Q: Which surface of the target, a DUF3107 domain-containing protein from Actinomycetes, does this 82-residue minibinder cover?

Target: MSENRPEKPALVLHLAAGGEPLLFALPADAAADLGTRLTQLVKNNAVETITTREGSTVAINFAHVAVAYLDDLNRKGKVFGLH

Starting binder: SPAAPLSRAEIERLFRRAFPGASRRDTEVFVEFIDRARRLSPRDRERAARSRARRLRRHLPGGDAERLIQFMETALARAAAQ

Structure prediction before any mutation:
Amino acid sequence: MSENRPEKPALVLHLAAGGEPLLFALPADAAADLGTRLTQLVKNNAVETITTREGSTVAINFAHVAVAYLDDLNRKGKVFGLH
Amino acid sequence: SPAAPLSRAEIERLFRRAFPGASRRDTEVFVEFIDRARRLSPRDRERAARSRARRLRRHLPGGDAERLIQFMETALARAAAQ
């Protein structure tokens, strides 16, 4: 039984140019809000400013993002049934 | 201008990094879905993605489902058929 709900949400960005993904730790409320907007941000090639958990301000140009999602930096591995 | 679409092999590599616990079969099914869906018309692609999202939400815990849906929807936004 896991009591380890997502506690360290992060925005994960995989850039179209490749390379290692970028990870930005976010406050929980900001992560939840951003999660509802990710698809539209990518679709519209939006430029969005986010504030990280540490208080840094980062401008992201979603035109350069291939895949984006929110993850938990503390997440344990799980097996999914995708059928 | 928008980024170029990912190849199927690139989508699979990203999926395996994002979901290392997924079985080989689950990976193949999901990547194949994205590869096939990106070649559909915009209307059909949106319909297929909505249907897949409904299934994911029904069968997976909320956080896991939303992460997969975000992966799928953003990948489809970039992986549109050429």

A: It covers the target strand from A66 to D71, the neighbouring helix around V42, and a patch near H14, mainly using its first and fourth helices. All structures and effects on binding here are a prediction model's presumably reasonable guesses, not measurements.

Q: The first design is F19V+R78D. Binder F19 has no steady contact, while R78 hydrogen-bonds to target N45 and the backbone of V42, F62 and V65. What happens?

A: The modelled interface deteriorates. V19 meets target F80 and D78 rests against target A66, but the hydrogen bonds vanish. Aspartate lacks arginine's reach and donor groups, which probably contributes.

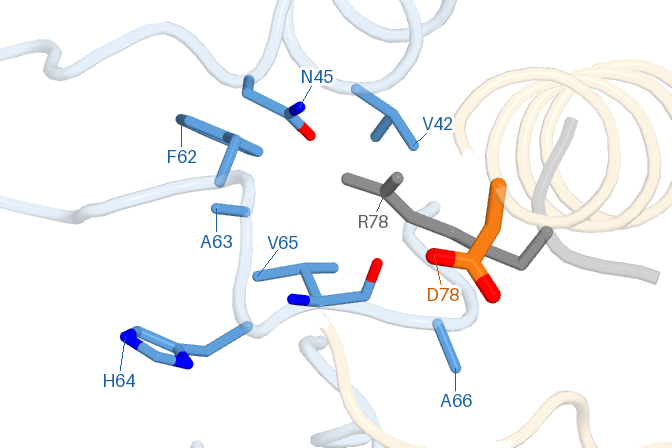
R78D near target V42, N45, F62 and V65, with the old side chain gray, the new one orange and target residues blue. Only one of the repeated predictions is pictured each time, with dashes for its possible hydrogen bonds; some don't hold up in repeat predictions, and the text doesn't count them.

Q: What about R52E+L56I, at two third-helix positions without steady target contact?

A: The modelled interface improves, making this the incumbent. Neither new residue holds the target, but binder F19, L60 and D26 gain contacts with target F80, L82 and H83 respectively, while R17 leaves target P21. The benefit may be indirect, through how the binder accommodates the target's tail.

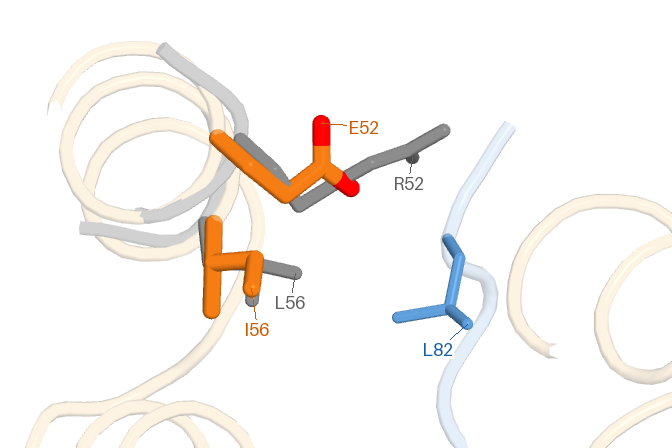
R52E+L56I, shown with target L82.

Q: In R8N+R17K, binder R8 lies off the interface and R17 forms a salt bridge with target E20. How does it fare?

A: It improves the modelled interface, and both substitutions carry forward. K17 keeps the bridge and adds packing against target H14, while N8 stays out of contact. Lysine may fit better, though its share cannot be separated.

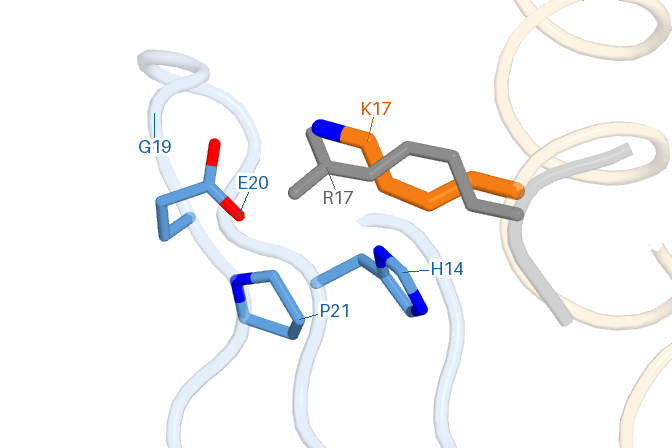
R17K beside target H14 and E20.

Q: Next is V29S+R67Y. Binder V29 touches target H83; R67 lies against target Y69 and pairs with D71, close to the like-charged R75.

A: The modelled interface deteriorates sharply. Y67 reaches target L70, D71, D72 and R75, bonding to the D72 backbone, while S29 loses contact. The new packing apparently cannot offset the combined losses.

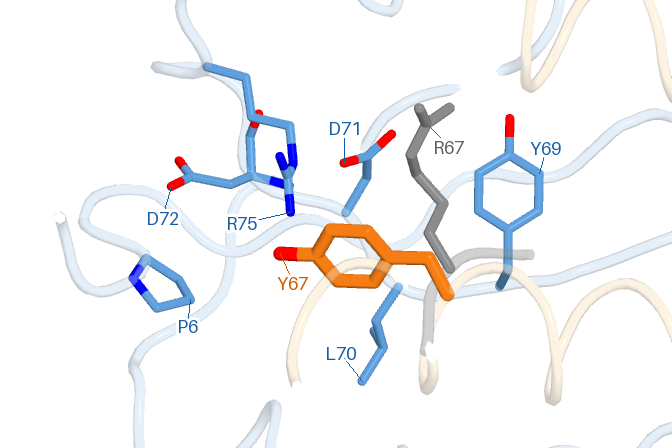
R67Y among target Y69, D71, D72 and R75.

Q: And P2F+T74E? Binder P2 has no regular partner, whereas T74 touches target V42 and hydrogen-bonds to the A68 backbone.

A: There is a large deterioration in the modelled interface. The binder cannot be placed reliably, so its new contacts are unknown. A longer, charged side chain plausibly fits poorly in threonine's largely nonpolar surroundings.

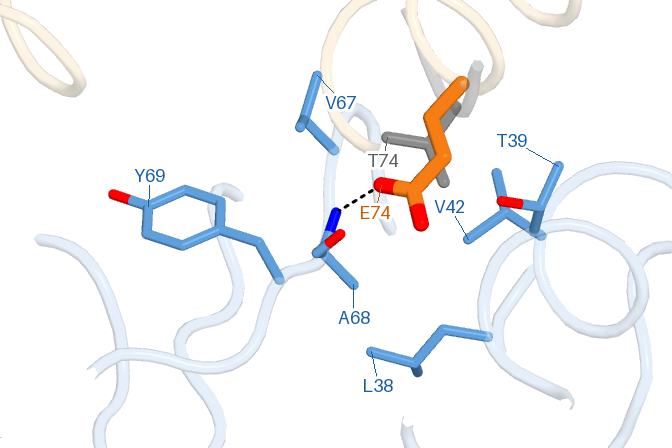
T74E with target L38, V42 and A68.

Q: D26L+F71Y changes binder D26, which bonds to the backbone of target L82 and H83, and F71, which sits on target V67 and Y69. The result?

A: The modelled interface deteriorates markedly. Y71 keeps the same partners, but L26 trades the hydrogen bonds for contact with target F80, and packing on target H14 and L82 is lost elsewhere. Either the missing bonds or the added hydroxyl could be costly.

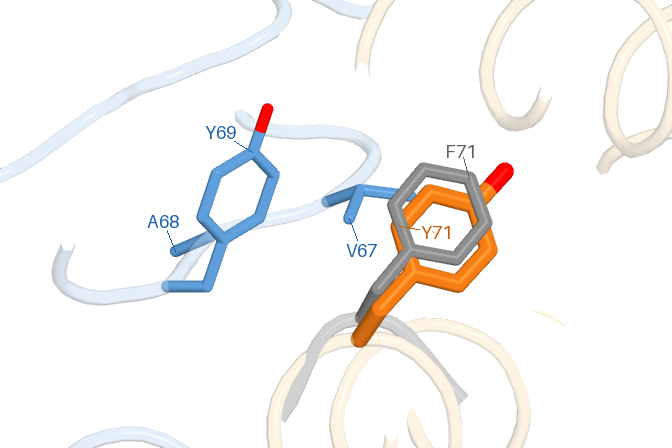
F71Y against target V67 and Y69.

Q: What does K17L+H59E do? Binder K17 contacts target H14 and E20, and H59 only grazes target L82.

A: It leaves the modelled interface essentially unchanged, so the incumbent stays. L17 retains target H14 without the salt bridge, and E59 makes no lasting contact. That bridge seems dispensable.

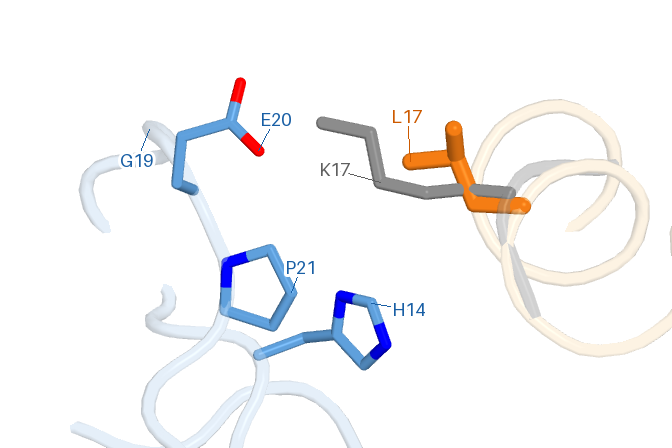
K17L near target H14 and E20.

Q: Consider D64E+R67G. Binder D64 brushes target R75 and K78, and R67 has its packing on target Y69 and bridge to D71.

A: The modelled interface holds about level, and neither substitution is kept. G67 scarcely reaches the target, while E64 settles against target K78 and binder Q70 against target L38. These gains, or relief of repulsion from target R75, may balance the lost bridge.

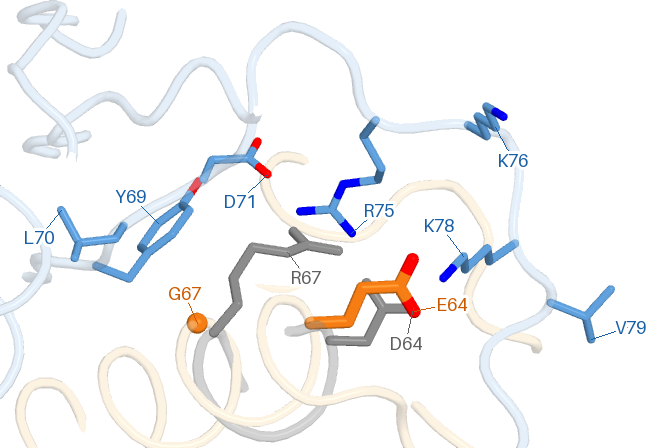
D64E+R67G with target Y69, D71, R75 and K78.

Q: How about D26A+F71L, again replacing the binder's aspartate at the target's tail and its ring on target V67 and Y69?

A: Here the modelled interface deteriorates severely. A26 loses contact, though L71 touches both strand residues and binder T74 gains packing. Leucine may cover the strand less well, but the lost tail bonds could also explain it.

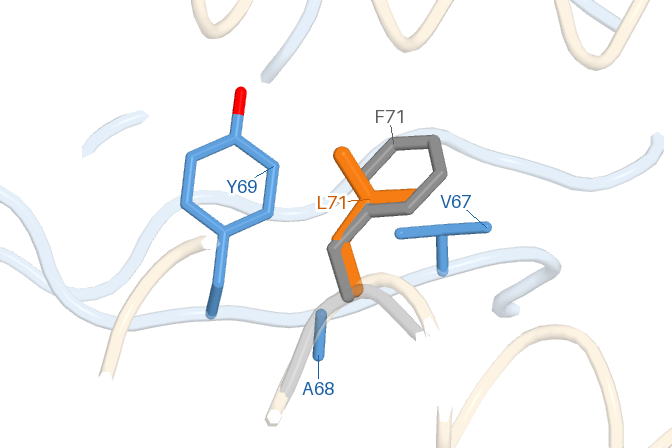
F71L over target V67 and Y69.

Q: R55F+F71I replaces that same ring along with binder R55, which skims target L82 and H83. What follows?

A: A deterioration of the modelled interface. F55 finds no steady partner and I71 keeps the ring's neighbours. Despite new contacts elsewhere, binder K17 leaves target H14, so the binder may sit differently.

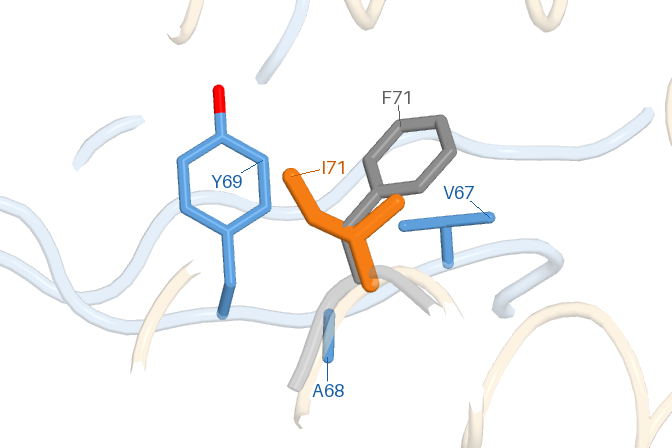
F71I beside target V67 and Y69.

Q: And I56L+F71I, which restores the original leucine at a noncontacting binder position while replacing the ring on the target strand?

A: Again the modelled interface deteriorates. L56 stays off the target and I71 meets target V67 and Y69, but binder K17 and L60 lose their packing on target H14 and L82. Suspicion falls on the shared isoleucine, although it is never tested alone.

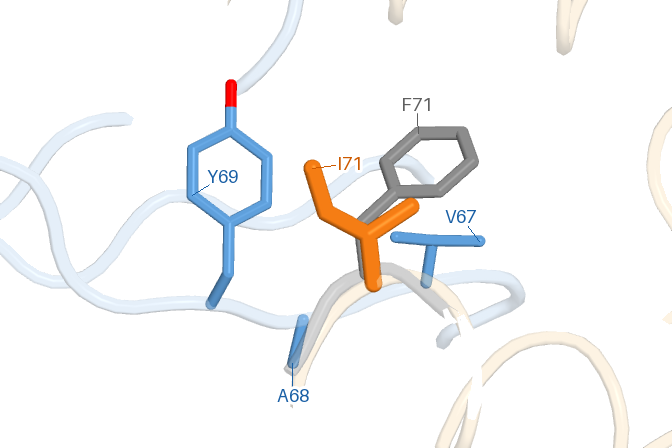
F71I with target V67, A68 and Y69.

Q: In F15W+F71I, binder F15 has no stable contact, and F71 covers target V67 and Y69. Where does that lead?

A: The modelled interface deteriorates greatly. W15 only grazes target L82, I71 keeps its strand partners, and binder K17 and R78 lose some packing. Bulky tryptophan might disturb the binder's own fold, adding to any cost of isoleucine.

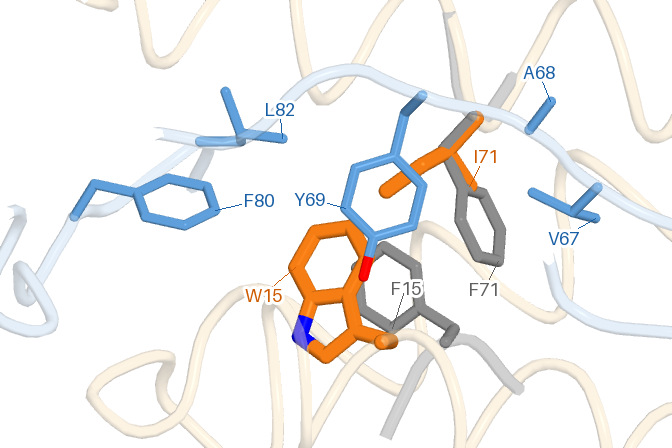
F15W+F71I near target V67, Y69, F80 and L82.

Q: What of R55W+Q70F? Binder R55 lightly touches the target's tail; Q70 lies on target Y69 and hydrogen-bonds to the L70 backbone.

A: This pair makes the modelled interface deteriorate. W55 rests on target L82, and F70 spreads across target G35, L38, Y69 and L70. Phenylalanine cannot supply glutamine's hydrogen bond, which may matter more than extra packing.

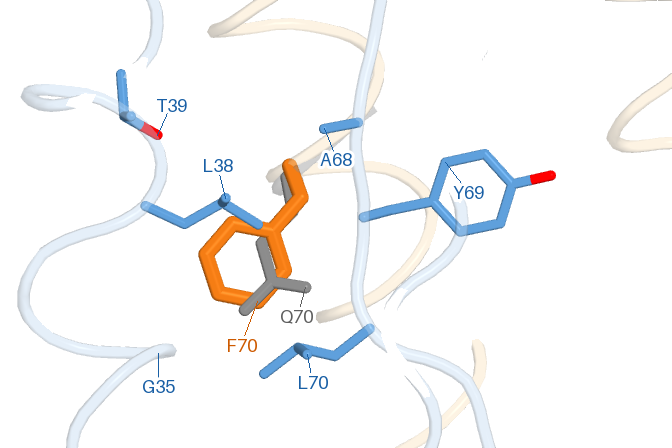
Q70F among target G35, L38, Y69 and L70.

Q: Now A77I+A81L. Binder A77 touches target K43, and A81 has no steady partner.

A: The modelled interface improves, and this design becomes the incumbent. I77 spans target T39, V42 and K43, while L81 remains out of contact. Filling space against the target helix is the likely gain, though a contribution from L81 cannot be excluded.

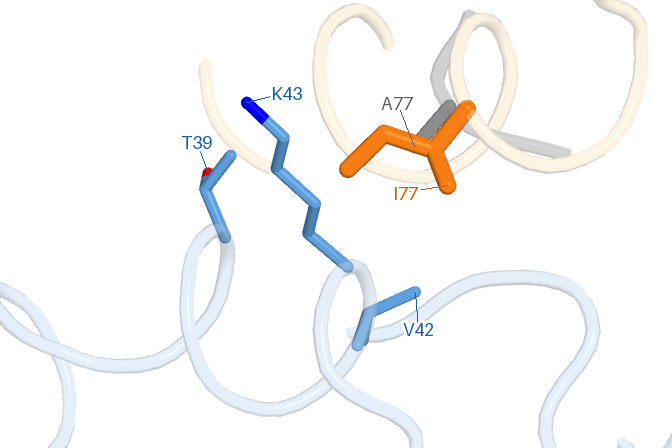
A77I facing target T39, V42 and K43.

Q: In this incumbent, R55 hydrogen-bonds to target H83 and G62 just reaches target N4. What does R55M+G62S change?

A: Little: the modelled interface is comparable, and the incumbent stands. Neither new residue holds the target, and binder L60 loses target L82. These contacts appear to contribute little here.

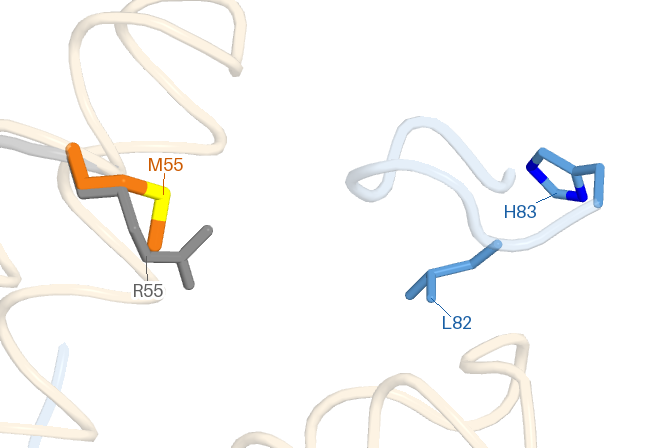
R55M beside target L82 and H83.

Q: How does A22W+R67E fare? Binder A22 brushes target F80, while R67 contacts target Y69 and R75 and bridges to D71.

A: The modelled interface deteriorates steeply. W22 lies against target F80 and L82, but E67 puts negative charge beside target D71, and binder E73 loses packing on target T39. Since glycine is tolerated at binder position 67, repulsion or tryptophan's bulk seems likelier than bridge loss alone.

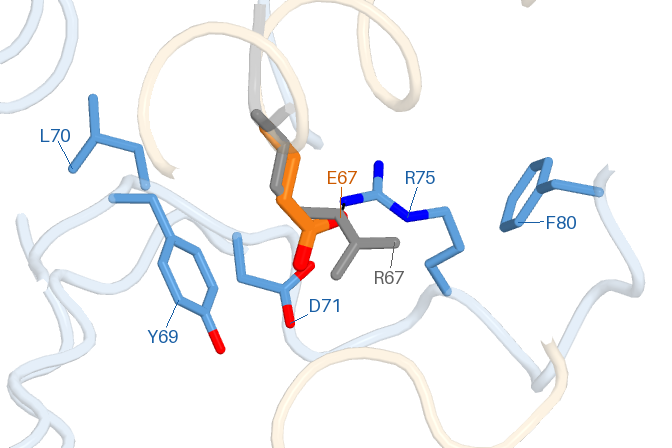
R67E near target Y69, D71 and R75.

Q: D26E+I77V alters binder D26, bonded to the backbone of target L82 and H83, and I77, on target T39, V42 and K43. What happens?

A: No real difference emerges in the modelled interface, so the pair is not adopted. E26 shifts to target F80 and G81, and V77 keeps target V42 and K43. Both conservative changes seem tolerated, suggesting that those particular tail bonds are not essential.

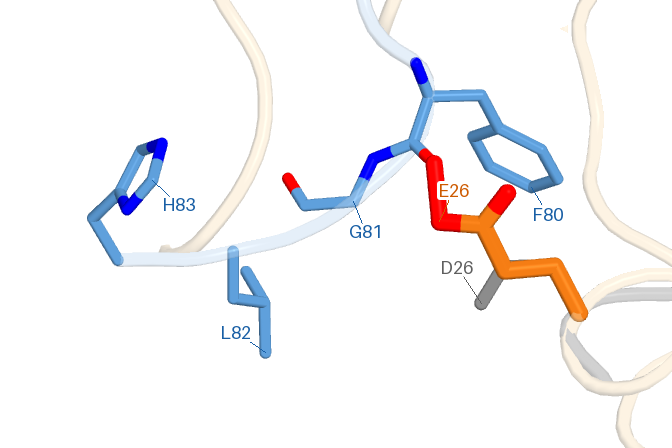
D26E along target F80, G81, L82 and H83.

Q: And F19W+F71W? Binder F19 rests on target F80, and F71 on target V67 and Y69.

A: The modelled interface deteriorates heavily. Both tryptophans keep those partners, and binder L14 and T74 gain packing on target V67. The contacts do not explain the result; the larger rings may simply fit badly.

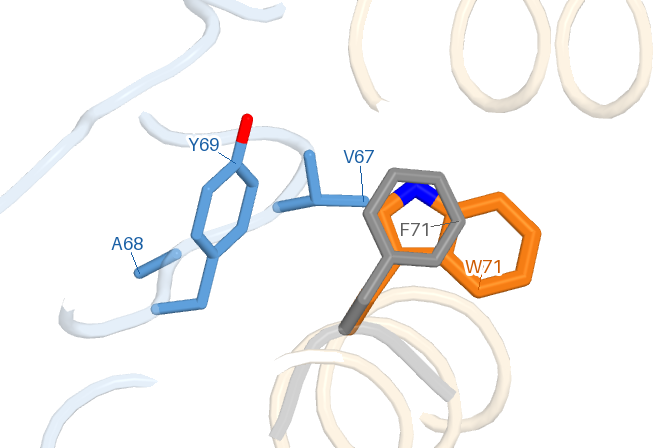
F71W over target V67 and Y69.

Q: Which design is best overall?

A: The incumbent carrying R8N+R17K+R52E+L56I+A77I+A81L. Its interface is confidently predicted and greatly improved over the start.

Final binder: SPAAPLSNAEIERLFRKAFPGASRRDTEVFVEFIDRARRLSPRDRERAARSEARRIRRHLPGGDAERLIQFMETALIRAALQ

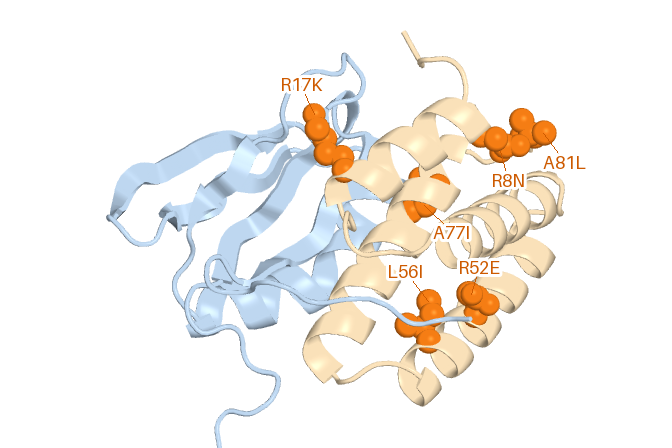
The whole final complex, with the target pale blue, the binder pale orange and side chains that differ from the start as orange spheres.

Q: So what does this target want from a binder?

A: The predictions favor a fourth helix that combines backbone hydrogen bonds with closely fitted packing. Binder Q70, T74 and R78 supply the bonds, F71 covers target V67 and Y69, and a branched hydrophobic residue at binder position 77 meets the target helix. Around this core, binder F19, L60 and an acidic residue at 26 engage the target's tail, while position 17 accepts lysine or leucine against target H14.

Because substitutions come in pairs, individual blame is uncertain. Still, the predictions argue against acidic residues at binder positions 67, 74 and 78, tyrosine at 67, phenylalanine at 70, and every tested replacement for F71, whether larger or smaller.